User: The target is thioredoxin from Cytomitobacter, a small redox protein. Where does my 80-residue minibinder sit on it?

Target: MNVININQENLNKLESGLCVLDFWAQWCGPCLNFSPIFEQVAKESNDGVSFCKINIDEMSSISQNYNVRSIPTLVILKDGKEIDRKTGSMSAEDLQKWINSNID

Starting binder: MKRRTLTLRLIFIRPGKPPITREIRVTYLVDTDDENEAFFIKAGVMRAVYELYKRLAREAGITDFKIQLFTEEVEDEDLQ

The predicted pose of the binder on its target:
Amino acid sequence: MNVININQENLNKLESGLCVLDFWAQWCGPCLNFSPIFEQVAKESNDGVSFCKINIDEMSSISQNYNVRSIPTLVILKDGKEIDRKTGSMSAEDLQKWINSNID
Amino acid sequence: MKRRTLTLRLIFIRPGKPPITREIRVTYLVDTDDENEAFFIKAGVMRAVYELYKRLAREAGITDFKIQLFTEEVEDEDLQ
Repeated sequence: MNVININQENLNKLESGLCVLDFWAQWCGPCLNFSPIFEQVAKESNDGVSFCKINIDEMSSISQNYNVRSIPTLVILKDGKEIDRKTGSMSAEDLQKWINSNID
Repeated sequence: MKRRTLTLRLIFIRPGKPPITREIRVTYLVDTDDENEAFFIKAGVMRAVYELYKRLAREAGITDFKIQLFTEEVEDEDLQ
């Protein structure tokens, strides 16, 4: 699957289904290093999981509503409701394990 | 009230030349104990520095600009 860059036009994508959110910024070195890992896992993933990137500089209000206190921060949503989160980057293997542990 | 100082490494990448590295210190005030609010104040500072130096780099013909947070210092006040 391709990564979805969240903006005001597609924000409703977060309201349904299983979504994995990556909160990031251009000035965040660790976020930039993590981006290709996030994209790799998304491409290897089957349908049913949406991989979304949220730029906190472009989507500040939404990012604050998710109580982001550091970046990168990863959040899993199910039908618009947060069910888990992790701070910091991780390996592709750990990301895949984490997502799989949250699939019902 | 807390004073926060960021030491940032600015890296300017030029075609066919060694990168230029500079360190700057940026001091700003945080008037909140809420970690979320404090983070977004810091994010605003980081964005402003990044956009300024990215624009200056582009105007100088520099192909890429990177910013690295090196240290973050907090000057506590006993009155916090």

Model: Its first helix lies across target W27, beside the active-site cysteines, and a patch including I56, D57 and V68 to I71. All structures and binding outcomes here are computed, not measured. Each mutant is made from the best design so far, the template, and compared with it.

User: What does N36->D + M46->P do? Binder N36 touches target N67 and hydrogen-bonds to the V68 backbone, while M46 rests on target W27.

Model: Predicted binding is much weaker. D36 trades the backbone bond for a hydrogen bond to target N67 and a salt bridge to R69. P46 still touches W27, but proline probably distorts the helix. Either mutation could be responsible.

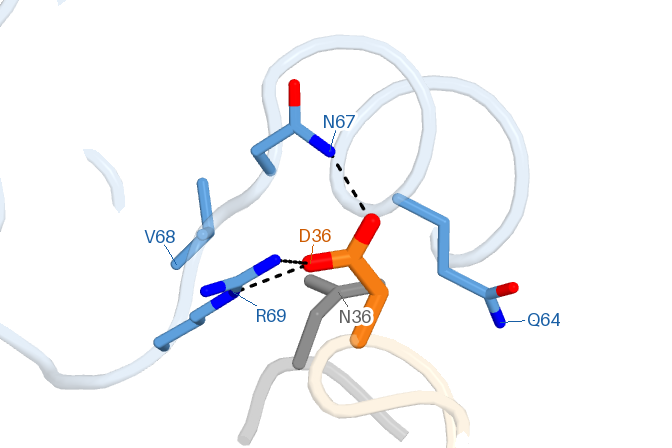
N36->D near target Q64, N67, V68 and R69, with the old side chain gray, the new one orange and target residues blue. Throughout, dashed lines are the polar contacts of just the one model drawn; some don't hold up in repeat predictions, and the text doesn't count them.

User: And E35->D + F39->L? E35 forms a salt bridge with target R69, and F39 nestles among target W27, I56 and V68 to I71.

Model: This mutant is predicted to bind far worse. The salt bridge disappears, and neither L39 nor binder Y50 reaches target W27. Both new side chains may simply be too short.

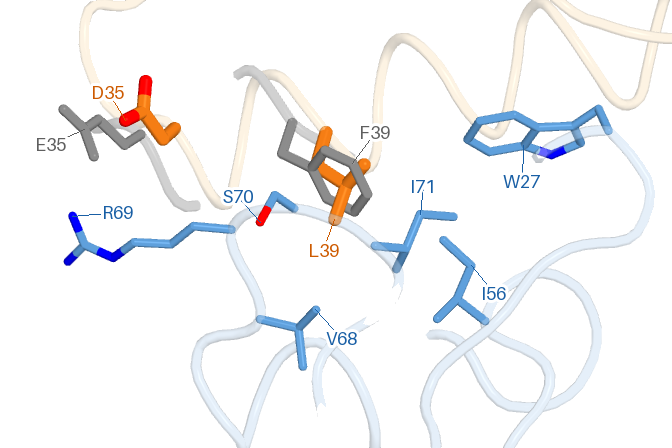
F39->L and E35->D with target W27, I56 and V68 to I71.

User: What about M46->P + R47->K? M46 touches target W27, and R47 lies against target D57, hydrogen-bonding to its backbone.

Model: Predicted binding is weaker. K47 touches W27 and D57 without that bond. Binder L69 and F70 gain contacts, but apparently not enough to offset the lost bond or a proline within the helix.

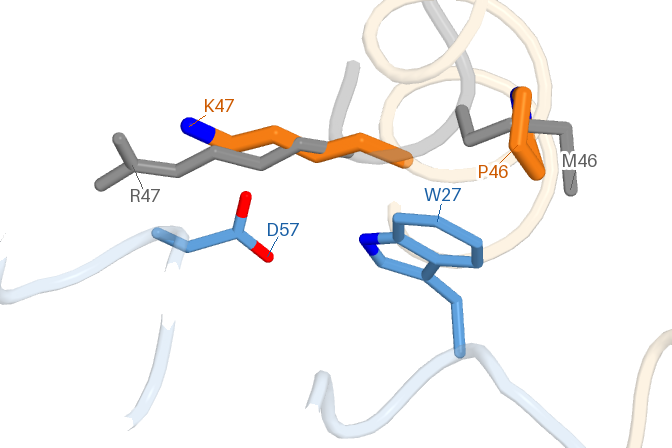
R47->K and M46->P beside target W27 and D57.

User: How does R47->K + Y50->F fare? R47 bonds to target D57, and Y50 leans on target Q26 and W27.

Model: Predicted binding is about the same, so the template stays. K47 still touches D57, and F50 keeps both neighbors. The hydroxyl and arginine's backbone bond seem dispensable, which points to proline as the previous mutant's problem.

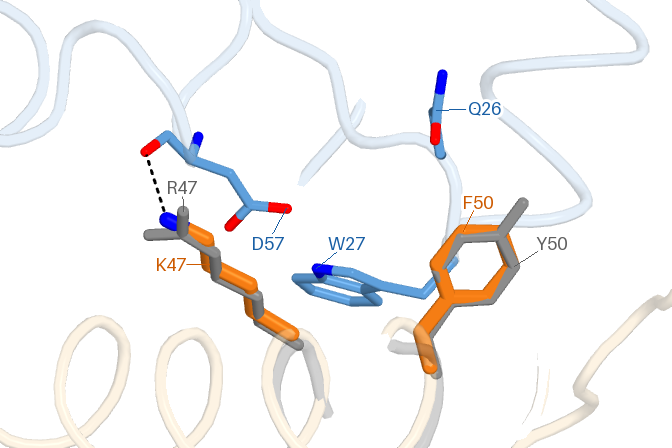
Y50->F and R47->K with target Q26, W27 and D57.

User: And R47->M + I67->D? R47 meets target D57, while I67, on the binder's third strand, grazes target W27.

Model: It is predicted to bind worse. M47 touches W27 and D57 with no hydrogen bond, and D67 has no lasting contact. Removing a positive charge near D57 may hurt, as may charging a hydrophobic strand position.

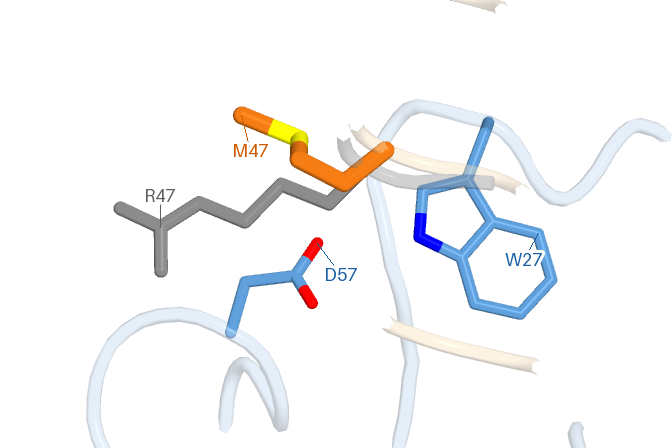
R47->M next to target W27 and D57.

User: What happens with N36->D + M46->L? N36 bonds to the target's V68 backbone, and M46 contacts its W27.

Model: Predicted binding weakens. L46 keeps the W27 contact, while D36 again gains a salt bridge to target R69 and loses the backbone bond. Aspartate lacks asparagine's hydrogen-bond donor, a plausible cost, though leucine may contribute.

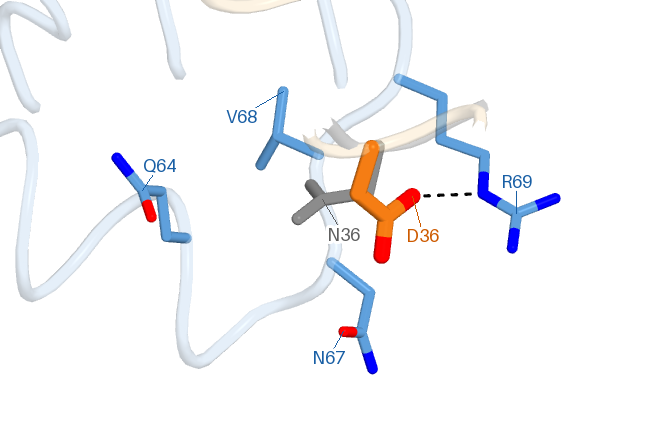
N36->D among target Q64, N67, V68 and R69.

User: How about M46->W + R47->H, at the positions touching target W27 and D57, respectively?

Model: The pair is predicted to bind worse. W46 still meets W27, and H47 hydrogen-bonds to D57, so the contacts offer no clear explanation.

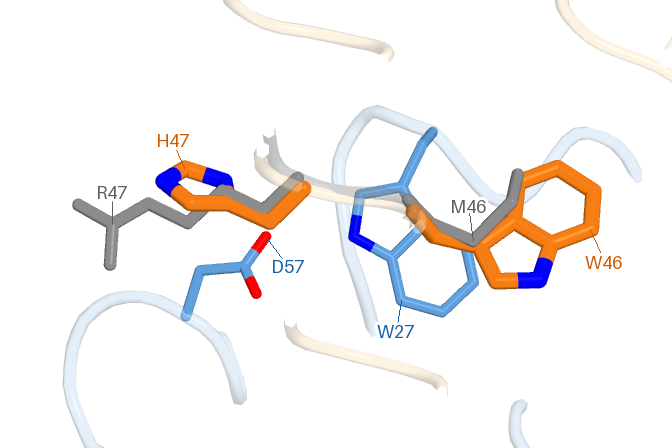
R47->H and M46->W alongside target W27 and D57.

User: And E35->K + N36->R? E35 pairs with target R69, and N36 engages target N67 and V68.

Model: Predicted binding is essentially unchanged, and the template is kept. K35 only brushes R69, while R36 rests on target Q64 and hydrogen-bonds to its backbone. That new bond may compensate for the lost ones.

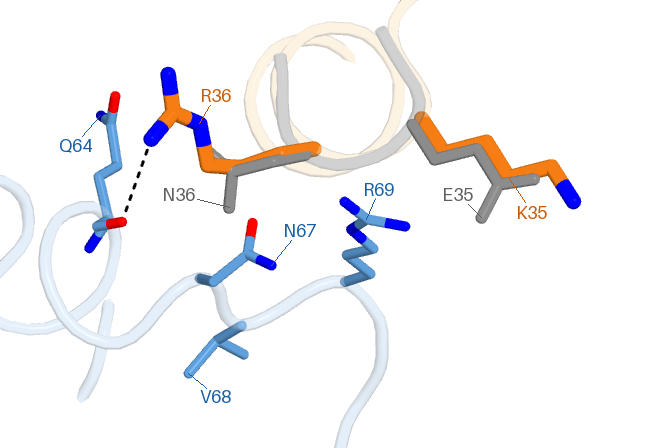
N36->R and E35->K with target Q64, N67, V68 and R69.

User: What of F39->Y + R47->K? F39 sits against target I56, V68, I71 and their neighbors, and R47 against target D57.

Model: Predicted binding is far weaker, and the binder cannot be placed reliably. Since K47 is tolerated alongside F50, suspicion falls on tyrosine, whose hydroxyl may not fit this largely nonpolar spot.

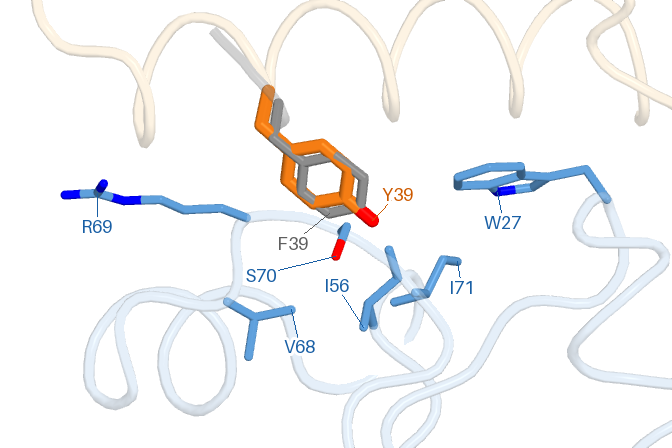
F39->Y amid target W27, I56 and V68 to I71.

User: And R47->K + D78->E? R47 bonds to target D57, while D78 has no stable target contact.

Model: It is predicted to bind about as well, so neither mutation is carried forward. K47 stays against D57, and E78 remains out of contact. Lysine again seems an adequate substitute, perhaps because it preserves the charge.

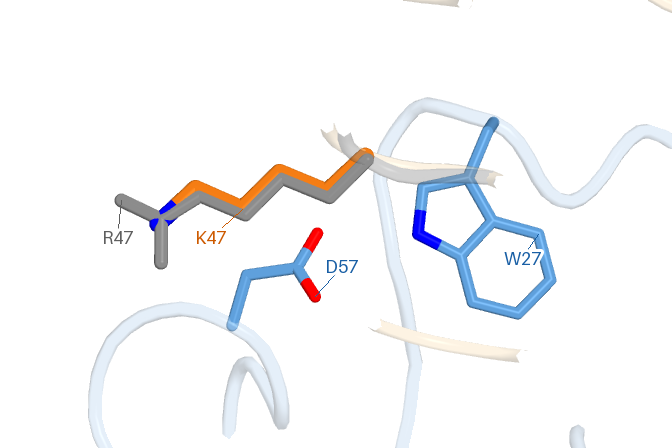
R47->K near target W27 and D57.

User: What does T63->E + Q68->M do? T63 is in a binder loop and Q68 on the third strand, neither in steady contact with the target.

Model: Predicted binding is stronger, and this becomes the template. M68 settles against target G29 and L32. Binder L69 touches target W27 and forms a backbone-to-backbone hydrogen bond with G29, which binder F70 also reaches. E63 makes no steady contact, so methionine's nonpolar packing is the likelier cause, although it is not tested alone.

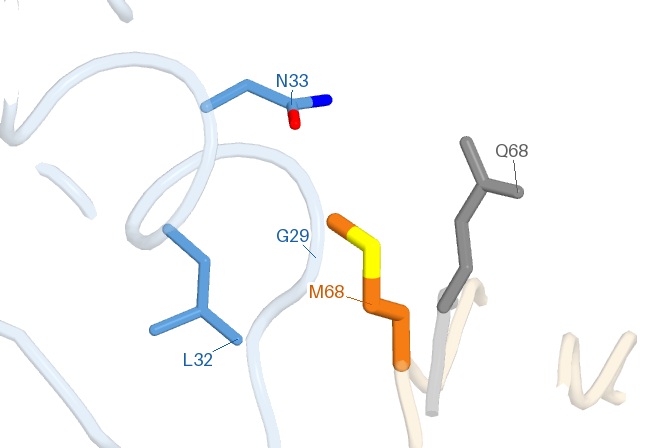
Q68->M with target G29, L32 and N33, the old binder overlaid on the new pose.

User: How about E23->R + F40->Q? E23, on the second strand, has no regular target partner, while F40 contacts target I56, S63, Q64 and V68.

Model: This is predicted to bind much worse. Q40 retains only Q64, binder N36 loses its bond to target V68, and R23 finds no partner. Glutamine probably cannot cover the hydrophobic surface as the ring does.

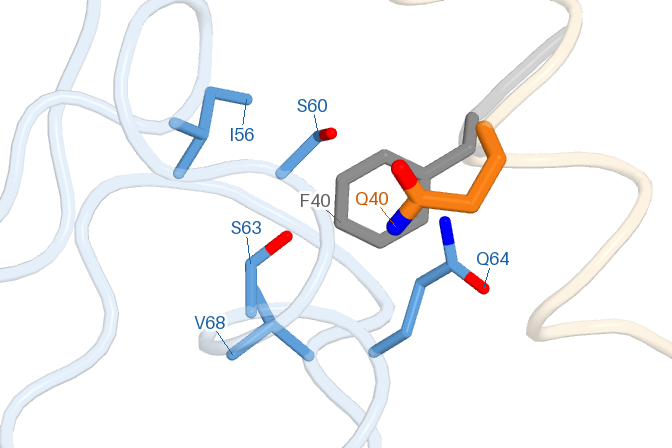
F40->Q beside target I56, S60, S63, Q64 and V68.

User: And K66->M + L69->M? In this template, K66 touches target L32, and L69 touches target W27 and bonds to G29.

Model: Predicted binding is weaker. M66 moves to G29, M69 disengages, and binder I67 takes over the backbone bond. Binder F70 loses target G29 and P30, and binder E35 loses its salt bridge. The strand appears to slip into a less favorable alignment.

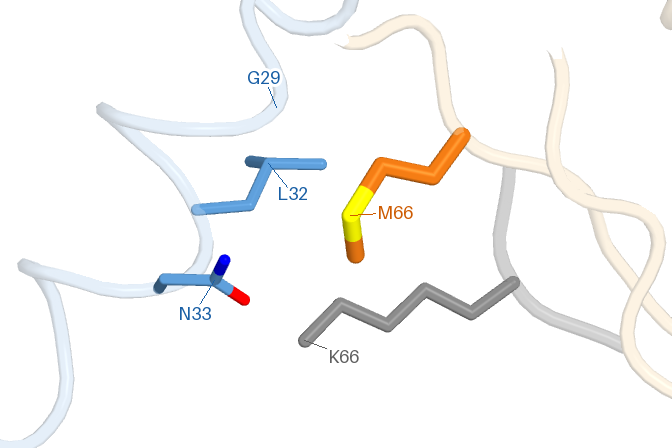
K66->M with target G29, L32 and N33, the old binder superimposed on the new pose.

User: What about N36->D + A43->F? N36 engages target N67 and V68, and A43 lies against target W27.

Model: Predicted binding is much weaker, with no dependable placement of the binder. A bulky ring may not fit where alanine meets W27, but D36 appears only in weaker mutants, so the blame cannot be separated.

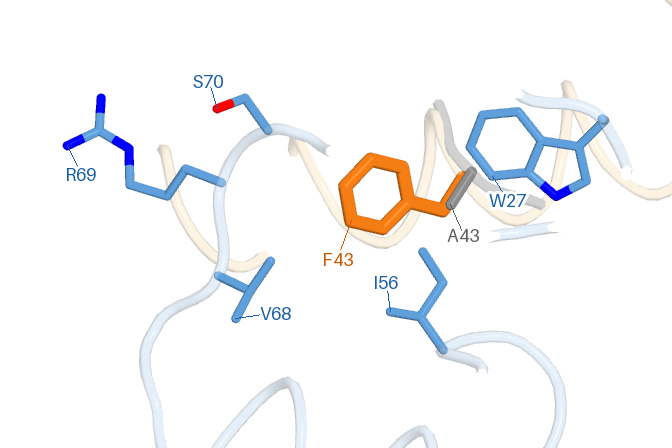
A43->F near target W27, I56, V68, R69 and S70.

User: And E23->R + K42->R? Neither E23 on the second strand nor K42 on the helix touches the target consistently.

Model: This mutant is predicted to bind better and becomes the template. Neither arginine makes a steady contact, yet binder R47 gains a salt bridge to target D57, and binder L69 adds a backbone bond to target W27. The effect seems indirect, and the contacts do not reveal which mutation causes it.

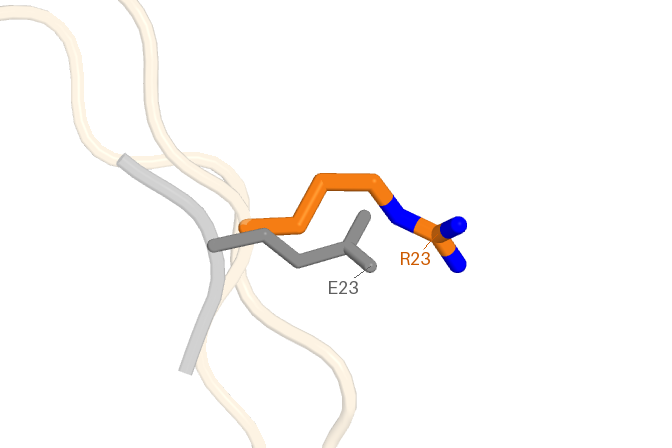
E23->R, with no target residue close enough to draw.

User: How does F39->T + R47->H fare? F39 now contacts target I56 and V68 to I71, while R47 touches target W27 and pairs with D57.

Model: It is predicted to bind far worse, and no trustworthy pose emerges. Threonine likely leaves much of the ring's space empty, and mostly uncharged histidine is a poor salt-bridge partner.

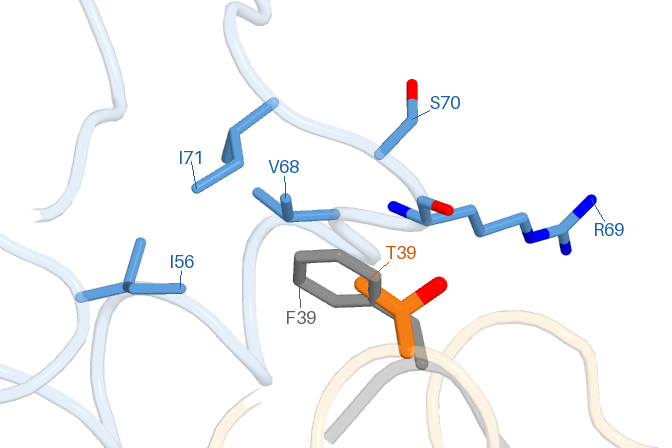
F39->T with target I56 and V68 to I71, the mutant overlaid on the earlier design's pose.

User: And F40->Y + F70->W? F40 covers target I56, S63, Q64 and V68, and F70 rests on target G29 and P30.

Model: Predicted binding is weaker. W70 additionally reaches target N33, but Y40 packs only against Q64. It hydrogen-bonds to the V68 backbone, while binder N36 loses its own bond there. The hydroxyl may pull the ring off its nonpolar patch, though a cost from tryptophan remains possible.

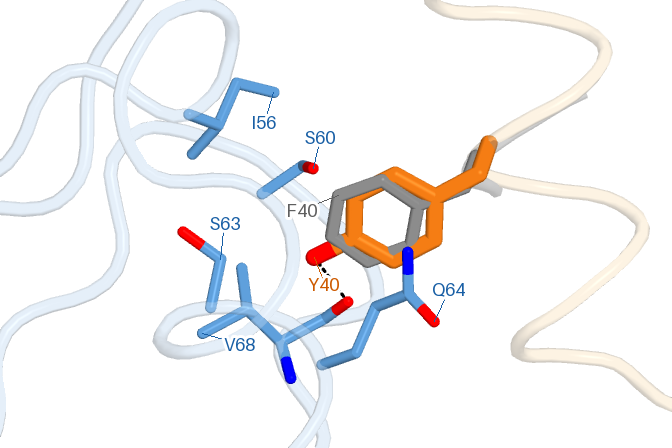
F40->Y among target I56, S60, S63, Q64 and V68.

User: Which design is best overall?

Model: The one carrying E23->R + K42->R + T63->E + Q68->M. Its predicted binding is far stronger than the starting binder's, and its interface is modelled with confidence.

Final binder: MKRRTLTLRLIFIRPGKPPITRRIRVTYLVDTDDENEAFFIRAGVMRAVYELYKRLAREAGIEDFKIMLFTEEVEDEDLQ

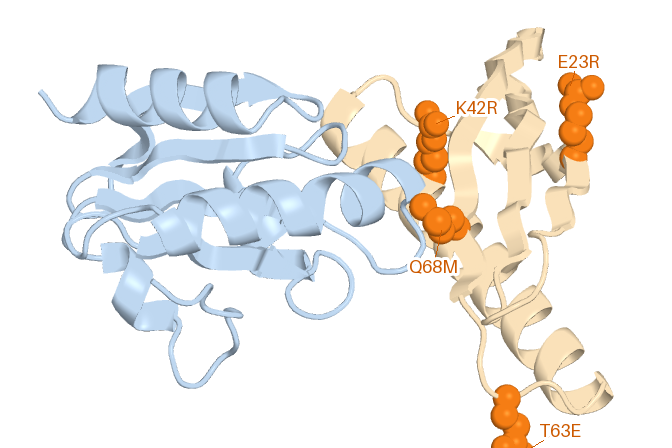
The final complex, with the target pale blue, the binder pale orange and side chains that differ from the start as orange spheres.

User: So what does this target want from a binder?

Model: The predictions favor phenylalanines at binder positions 39 and 40, covering the hydrophobic patch around target I56 and V68. Around target W27, they favor a small residue at binder 43, methionine at 46 and an aromatic ring at 50. Binder 47 suits a positive charge near target D57, with lysine tolerated in the starting design. Binder E35 and N36 supply polar contacts, although lysine and arginine together do about as well there.

On the third strand, the favored arrangement has nonpolar M68, L69 and F70 against target W27, G29, P30 and L32, with L69 providing backbone hydrogen bonds. The arginine pair at binder 23 and 42 may help indirectly.

Because the mutations come in pairs, these preferences are inferences. With that caution, the predictions argue against proline in the helix, smaller or hydroxyl-bearing replacements at 39 and 40, aspartate at 36, bulk at 43, and changes that shift the strand.